The target is RuvA, a subunit of the Holliday junction branch migration complex, from Thermodesulfobacteriota.

Target sequence: MLSEITGRLRRKLPGRIWIETGPVVLEVTVPFTLVETLPPVGEVVRLPVCLWIQEGTPELFGFADEPSRETFRLLASLSGVGPRLALNLLAFFRPEELEEAVQREDIRALSRVPGIGPRRAERLCVELRGKLALQKKKTAPSPVYEEALVALRNLGFSAREAEEALAAVFTGEENLDELLRKALKHFSPG

Starting minibinder sequence: SDEMRRLMEALKMYGASVGNYIDDEYLAEFEDDTPEEFVAYQAELFGKTPEEMRAILEEFMKLL

Computed backbone of the complex, before any changes:
Amino acid sequence: MLSEITGRLRRKLPGRIWIETGPVVLEVTVPFTLVETLPPVGEVVRLPVCLWIQEGTPELFGFADEPSRETFRLLASLSGVGPRLALNLLAFFRPEELEEAVQREDIRALSRVPGIGPRRAERLCVELRGKLALQKKKTAPSPVYEEALVALRNLGFSAREAEEALAAVFTGEENLDELLRKALKHFSPG
Amino acid sequence: SDEMRRLMEALKMYGASVGNYIDDEYLAEFEDDTPEEFVAYQAELFGKTPEEMRAILEEFMKLL
Repeated sequence: MLSEITGRLRRKLPGRIWIETGPVVLEVTVPFTLVETLPPVGEVVRLPVCLWIQEGTPELFGFADEPSRETFRLLASLSGVGPRLALNLLAFFRPEELEEAVQREDIRALSRVPGIGPRRAERLCVELRGKLALQKKKTAPSPVYEEALVALRNLGFSAREAEEALAAVFTGEENLDELLRKALKHFSPG
Repeated sequence: SDEMRRLMEALKMYGASVGNYIDDEYLAEFEDDTPEEFVAYQAELFGKTPEEMRAILEEFMKLL
């Protein structure tokens, strides 16, 4: 699976860019508002991408950051949405803004996106309820996390207790000692 | 009406050209609008004046 692409920006088009990487120039479809934030043509860019295959036709989508790519995957997989409407939504919403609008059931805000009428906005709120928050809470595997889990088990905590404590405190910024101290405080009232 | 139908098709063409995609499910939500109401609503969403949007859509209607 492709994760990121790095290359020289060859063209900027509405909702699309061309990136030269080695002997290949790739067309990347992006939220149309992203194009204006990219460096000038001729400069090197690096962005997260998602390969999407629909009816045997591959298309490469690109995003400002990894949270936007993950939100695209969720949105594009929803019945009645697909990759095109997901692009429309991400042209107007950062992932956190979209989560807030869905959580508040803000139909008016969602309906300001062309292609999203009130009925579709209502359906999005139902289908996305809670899913955007769960997406943000996913944690990539971490060696420090795994080491802390083993350390807590060696101290006598059950696997369940250790996982609950680490899930409550882990941010991904800690070294082992910091993570263990945070986890042990989680078990202590004082 | 035939005018509404042509405006709606023009909007789909314009949206695709700017990377902001429109489908028939969305357009069905406007079937009771007048042409003027439809154009004004879409103009606001696309950051245009109603006059600008009308002119844009009329250019795309020439391609139908």

Every structure and every effect on binding described here is computed by a prediction model rather than measured.

The first design combines the binder mutations S17->I, I22->T and E25->Y, and predicted binding is reduced. In the starting design, S17 grazes the target's P14, I22 rests against its P114, and E25 forms salt bridges with its R120 and R123. The variant cannot be placed reliably on the target. Losing the charge at 25 and shrinking the hydrophobic side chain at 22 are both plausible costs, but their effects cannot be separated.

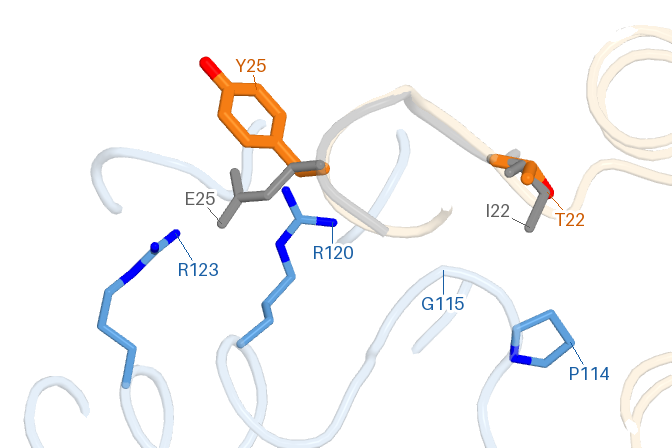
E25->Y and I22->T near target P114, R120 and R123, overlaid on the earlier pose, with old side chains in gray, new ones in orange and target residues in blue. Throughout, dashed lines are the polar contacts of just the one model drawn; the text goes by what most predictions agree on, which may be fewer bonds.

Making Y21->H, Y26->F and E29->D together in the starting design gives a poorer predicted binder. Originally, the binder's Y21 lies against target R84, Y26 covers the target loop from G115 to I116 and G117, and E29 reaches G117 and R119. The substitutions look mild (a smaller ring, a lost hydroxyl, a shorter acid), yet together they leave the binding mode uncertain.

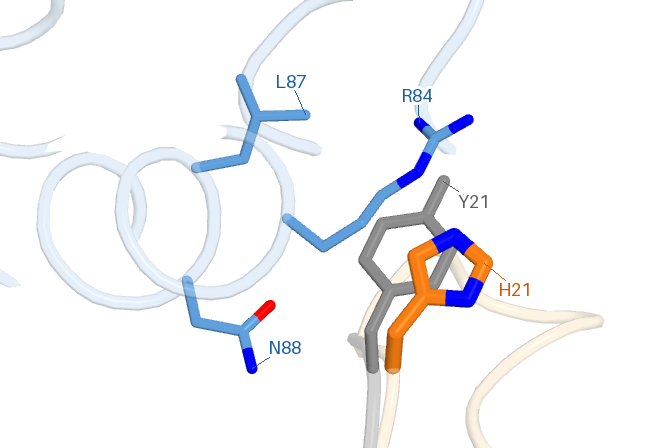
Y21->H beside target R84, L87 and N88, overlaid on the earlier pose.

On its own, D23->W is disfavored by the calculation. D23 sits in a binder loop and forms a salt bridge with target R120. Tryptophan is bulky and uncharged, and the model finds no dependable placement for this variant, which suggests that the position needs its charge, its small size or both.

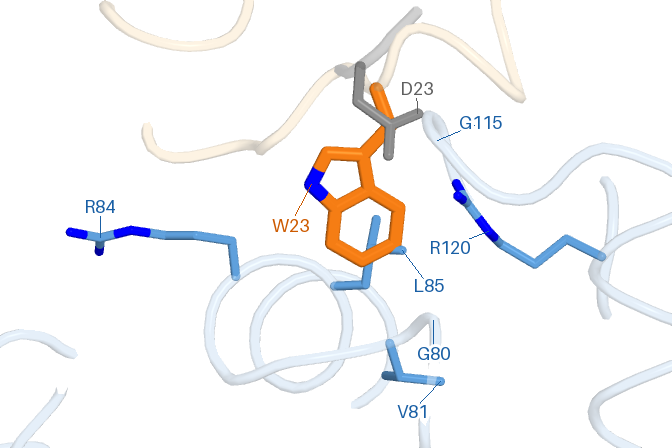
D23->W with target R84, L85 and R120, overlaid on the earlier pose.

With N20->A, Y21->D and L45->P, predicted binding is improved. The binder's A20 still touches target F32 and P114, though the asparagine's hydrogen bond to N88 is gone. D21 replaces the ring's contact with target R84 by a salt bridge and keeps the backbone hydrogen bond to N88. P45, in the binder's third helix, meets R112 and P114 as the leucine did.

Elsewhere, the binder's E29 gains a hydrogen bond to the backbone of target R120, and its E44 gains a salt bridge with R112. The added charge pairing may help, but no single mutation can take the credit. All three are carried forward in the best design so far.

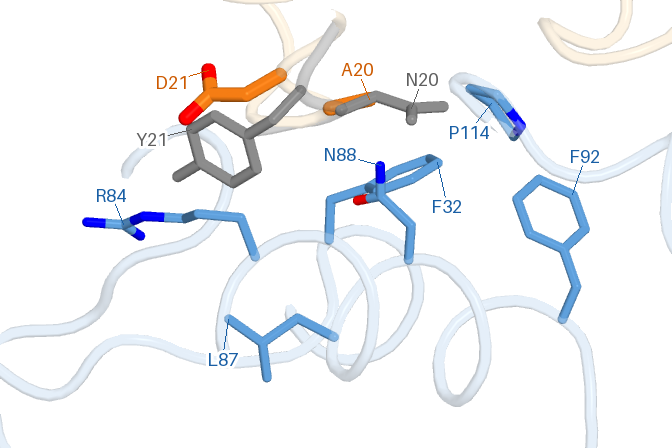
Y21->D and N20->A among target F32, R84, N88 and P114.

Reversing one of them, P45->L, sharply reduces predicted binding. The proline was in contact with target R112 and P114, and with leucine the complex no longer has a well-defined arrangement. The contacts do not explain this, since leucine touched the same residues in the starting design. Proline stays, its value apparently tied to the rest of this sequence.

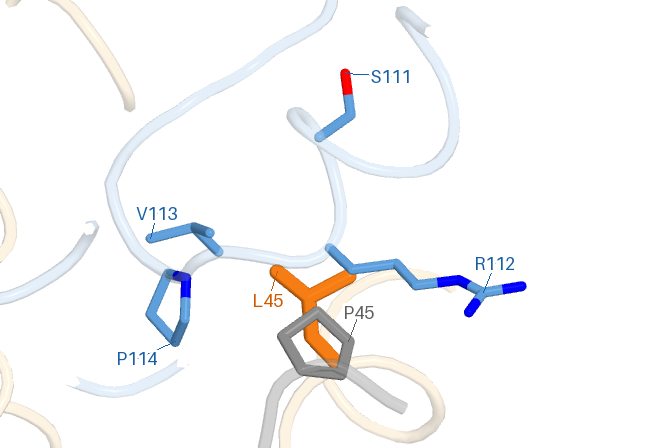
P45->L next to target S111, R112 and P114.

Another reversal, D21->Y, makes a much better predicted binder. The salt bridge to target R84 disappears, but the tyrosine lies against both R84 and L85, and the backbone hydrogen bond to N88 remains. An arginine offers a long, partly nonpolar side chain as well as a charge, and covering it and the neighboring leucine seems to be worth more here than the ion pair. The best design so far now carries A20, Y21 and P45.

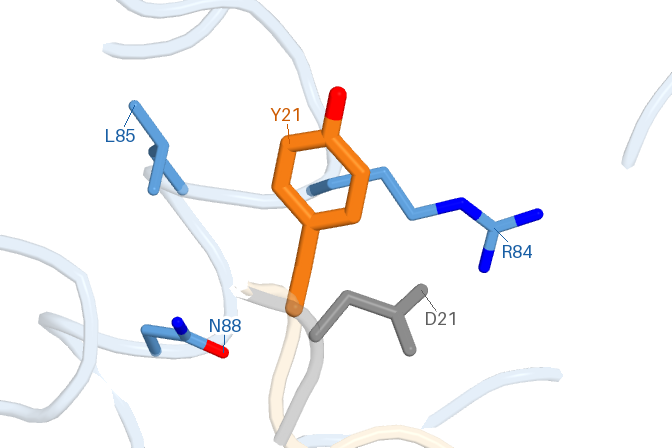
D21->Y beside target R84, L85 and N88.

The combination of S17->D, G19->M and E44->D is strongly disfavored by the calculation. Binder position 17 loses its faint contact with target P14, while D44 preserves the salt bridge to R112. G19 had lightly brushed target P14, G15, F32 and N88, whereas methionine presses against G15 and R16. A large side chain may crowd this close approach, though the other mutations could also contribute.

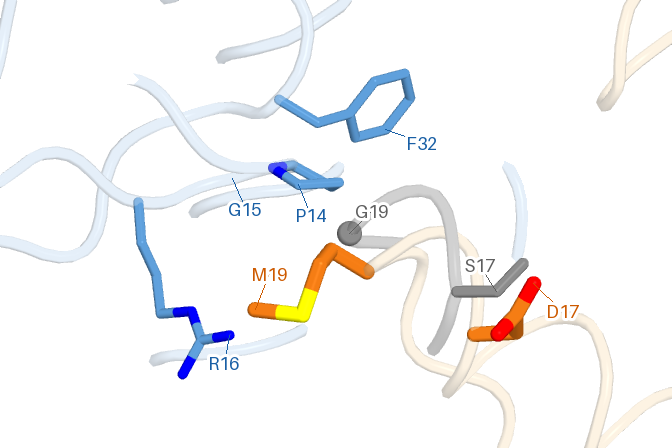
G19->M and S17->D near target P14, G15, R16 and F32.

Predicted binding also falls steeply with A20->D, Y21->V and F46->Y, and the binder's position becomes uncertain. Aspartate puts a charge where alanine touched the target's hydrophobic F32. Valine lacks the ring that spanned target R84 and L85, and tyrosine adds a hydroxyl to the ring that met P114. Any of these could disturb a largely nonpolar contact.

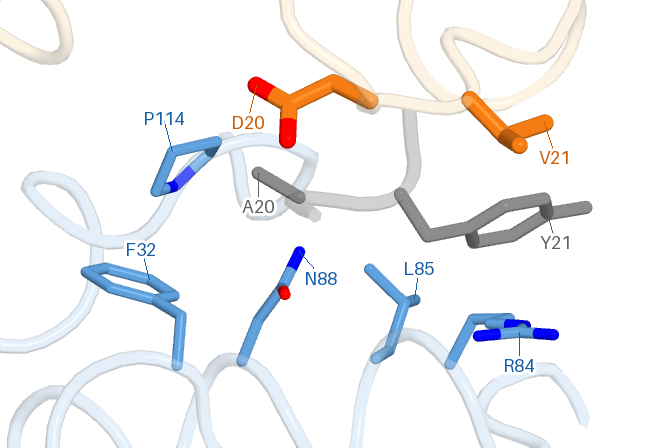
Y21->V and A20->D with target F32, R84, L85 and N88.

A20->L leaves predicted binding essentially unchanged. Where the binder's alanine touches only target F32, leucine also reaches N88, F92 and P114. There is evidently room for a larger hydrophobic side chain, but the broader contact brings no clear gain, and the best design so far keeps alanine.

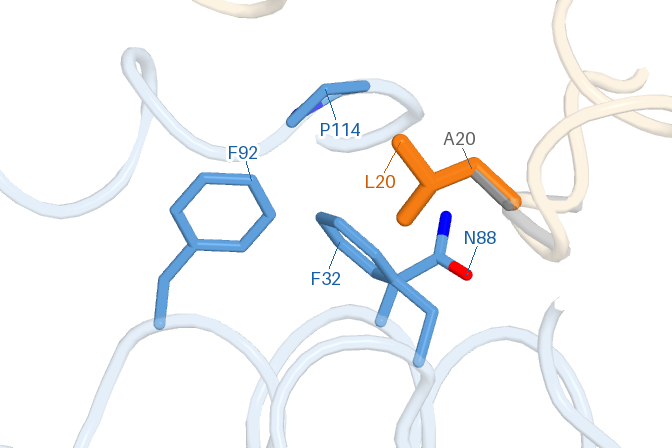
A20->L among target F32, N88, F92 and P114.

The E25->W design is a far poorer predicted binder. From the binder's second helix, glutamate lies along target R120 and forms salt bridges with both R120 and R123. Tryptophan loses these and only skims R120. Although a ring suits R84, this pair of arginines appears to call for a negative charge.

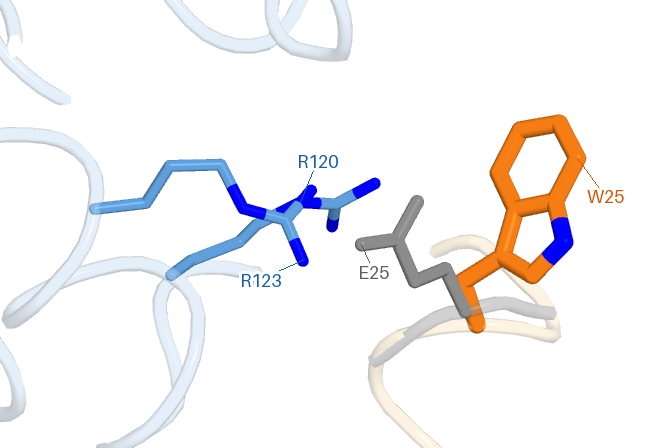
E25->W facing target R120 and R123.

Together, G19->Y, A20->L and D23->Q greatly reduce predicted binding, and no reliable arrangement of the complex emerges. Because leucine at binder position 20 was tolerated alone, suspicion falls on the other two. Tyrosine adds bulk where glycine sat close to the target, and neutral glutamine cannot keep the salt bridge to target R120.

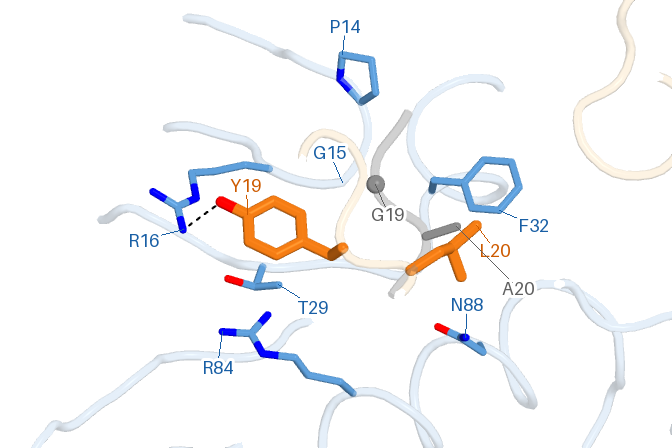
G19->Y and A20->L near target P14, G15, R16 and F32.

The calculation strongly disfavors S17->G, A20->D and Y21->R as a set, leaving it unclear how the binder would sit. Glycine removes the side chain near target P14 and may loosen the binder's first helix. Aspartate again brings a charge toward target F32, and arginine replaces the ring on R84 and L85 with a group that R84 would be expected to repel.

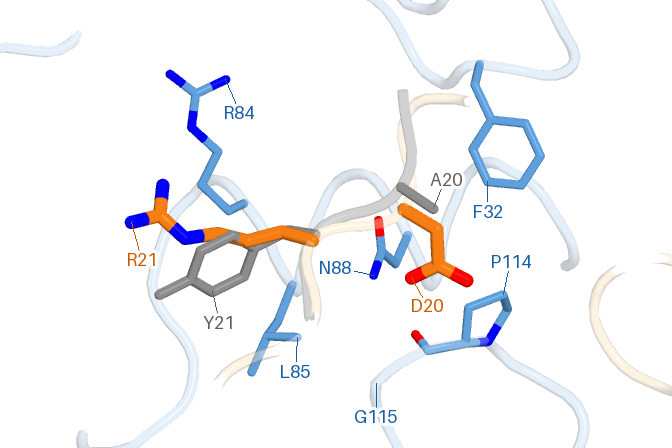
Y21->R and A20->D with target F32, R84, L85 and N88, overlaid on the earlier pose.

A design with A20->G, Y21->W and D23->S is likewise a much poorer predicted binder, with no settled position on the target. Glycine gives up the methyl group that touched target F32, and serine gives up the salt bridge to R120. Tryptophan keeps an aromatic ring at binder position 21, but with those losses alongside it, its own suitability remains unknown.

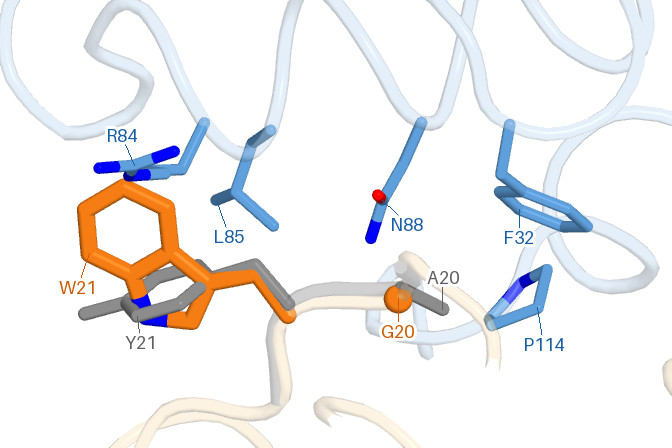
Y21->W and A20->G with target F32, R84, L85 and N88, overlaid on the earlier pose.

When A20->L, D33->F and P45->L are made together, predicted binding is improved, and this becomes the best design so far. The binder's L20 extends the contact from target F32 to N88 and P114, while L45 takes over the proline's contacts with R112 and P114. Binder position 33 lies in a loop and makes no lasting contact with the target as either aspartate or phenylalanine.

The contacts do not fully account for the gain. A20->L was neutral alone, and P45->L was strongly disfavored when the binder had D21. The leucines may work well together now that Y21 is back, or F33 may act indirectly through the binder's own structure. All three mutations are kept.

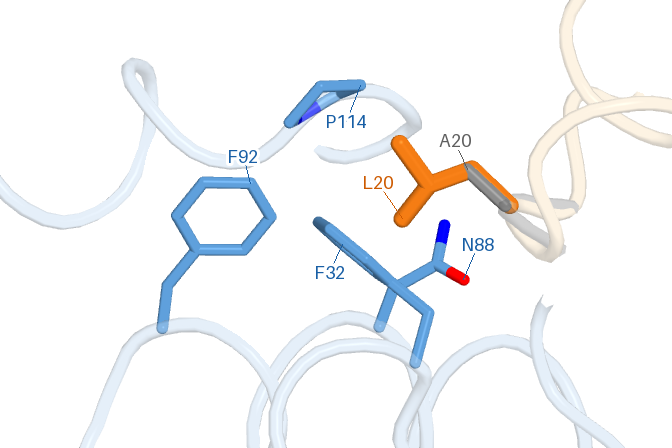
A20->L with target F32, N88, F92 and P114.

Y26->H reduces predicted binding by a wide margin. The binder's tyrosine lies across target G115, I116 and G117. Histidine keeps the contact with G115 and adds a hydrogen bond to the backbone of G117, but no longer covers the whole stretch. Glycines leave the backbone exposed, and a broad ring probably suits that surface better than a smaller, more polar one, even with the added bond.

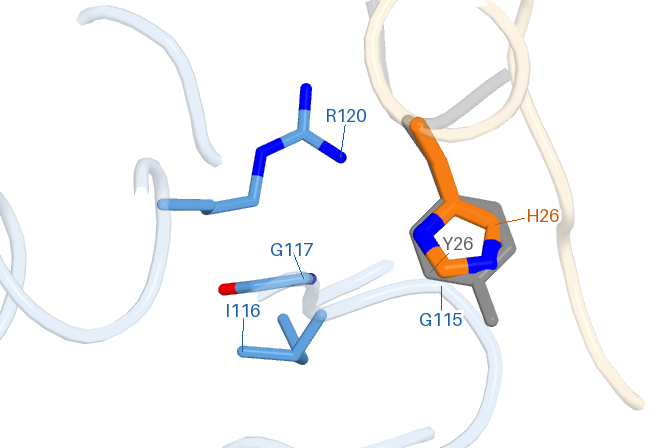
Y26->H against target G115, I116 and G117.

Tried again in the current background, D23->W is heavily disfavored by the calculation. As before, the salt bridge to target R120 is lost and the binder cannot be placed with any certainty. The mutations gained since the first attempt have not made tryptophan acceptable here.

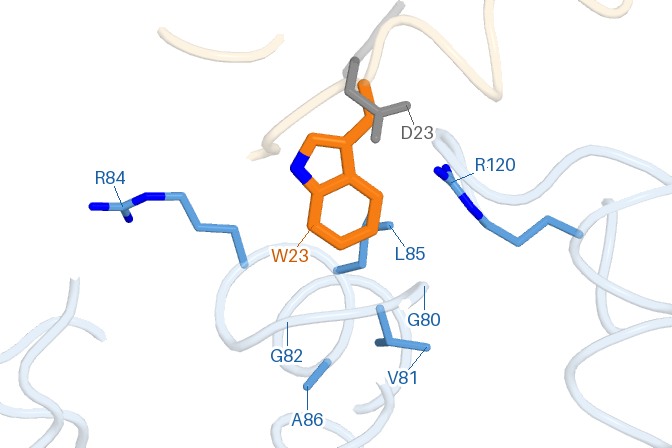
D23->W near target R84, L85 and R120, overlaid on the earlier pose.

By itself, G19->M yields a much poorer predicted binder. The glycine's light contacts with target P14, G15, F32 and N88 give way to methionine resting on G15, R16 and T29. Since no other mutation is involved, the loss belongs to this position. Glycine may let the binder's loop approach closely, or adopt a backbone shape that other residues resist.

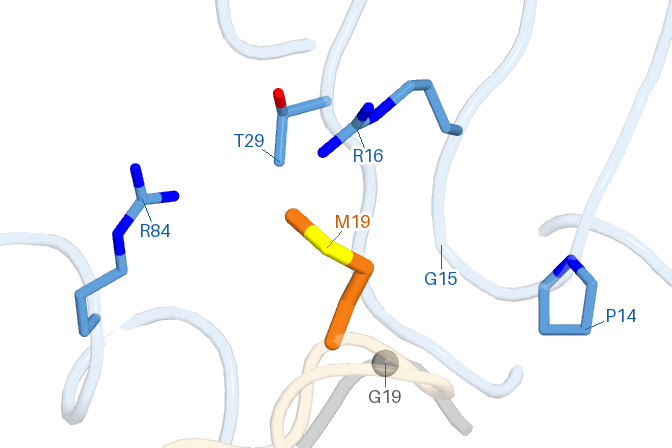
G19->M beside target P14, G15, R16 and T29.

With Y21->E, E25->Q and L45->F, predicted binding is greatly reduced and the binding mode is unresolved. Glutamate removes the binder's ring from target R84 and L85, glutamine removes the charge paired with R120 and R123, and phenylalanine adds bulk against R112 and P114. The first two echo earlier results at those positions, but the shares of the loss cannot be assigned.

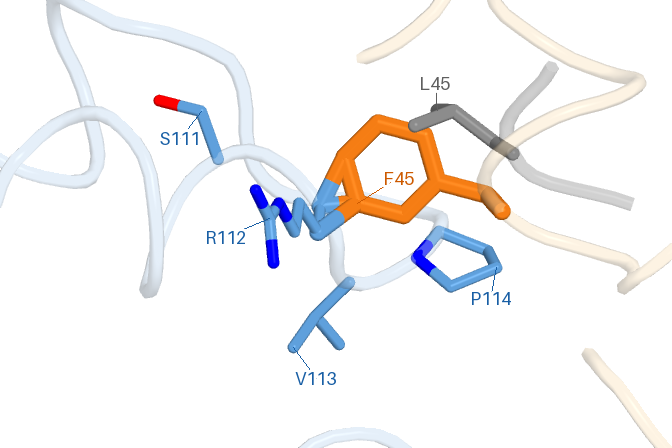
L45->F next to target S111, R112 and P114.

The best design overall is the one made by A20->L, D33->F and P45->L. It is a far better predicted binder than the starting design and has a confidently modelled interface, although after the reversals it differs only by N20->L and D33->F.

Final sequence: SDEMRRLMEALKMYGASVGLYIDDEYLAEFEDFTPEEFVAYQAELFGKTPEEMRAILEEFMKLL

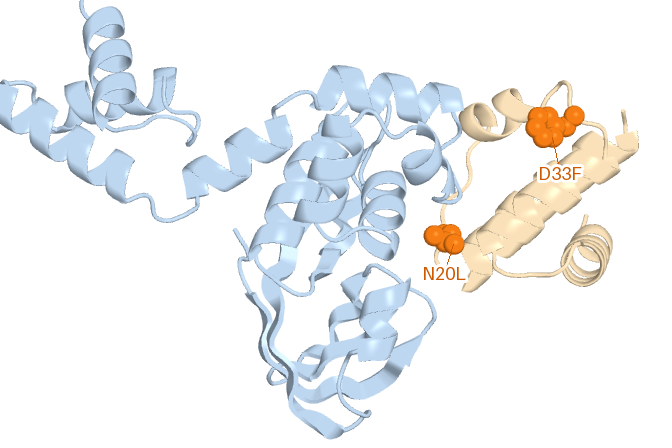
The final complex, with the target in pale blue, the binder in pale orange and the side chains that differ from the start as orange spheres.

For this target, the predictions favor a binder that pairs nonpolar contacts with well-placed acids. The target's P114 is surrounded by the binder's hydrophobic L20, I22, L45 and F46, with L20 also reaching target F32. Alanine is workable at 20, the choice between leucine and proline at 45 depends on the rest of the sequence, and 22 and 46 were never changed alone. Tyrosine is favored at binder position 21, where it covers target R84 and L85 while its backbone bonds to N88, and at 26, where it spans target G115 to G117.

The binder's D23 and E25 supply the negative charge for target R120, with E25 also pairing with R123, and E29 hydrogen bonds to the backbone of R119 and R120. F33 belongs to the best combination, but has no clear role at the interface. The predictions argue against adding bulk at G19, replacing the acids at 23 or 25 with large aromatics, and trading either tyrosine for a smaller polar residue, even when that trade offers a new salt bridge or hydrogen bond.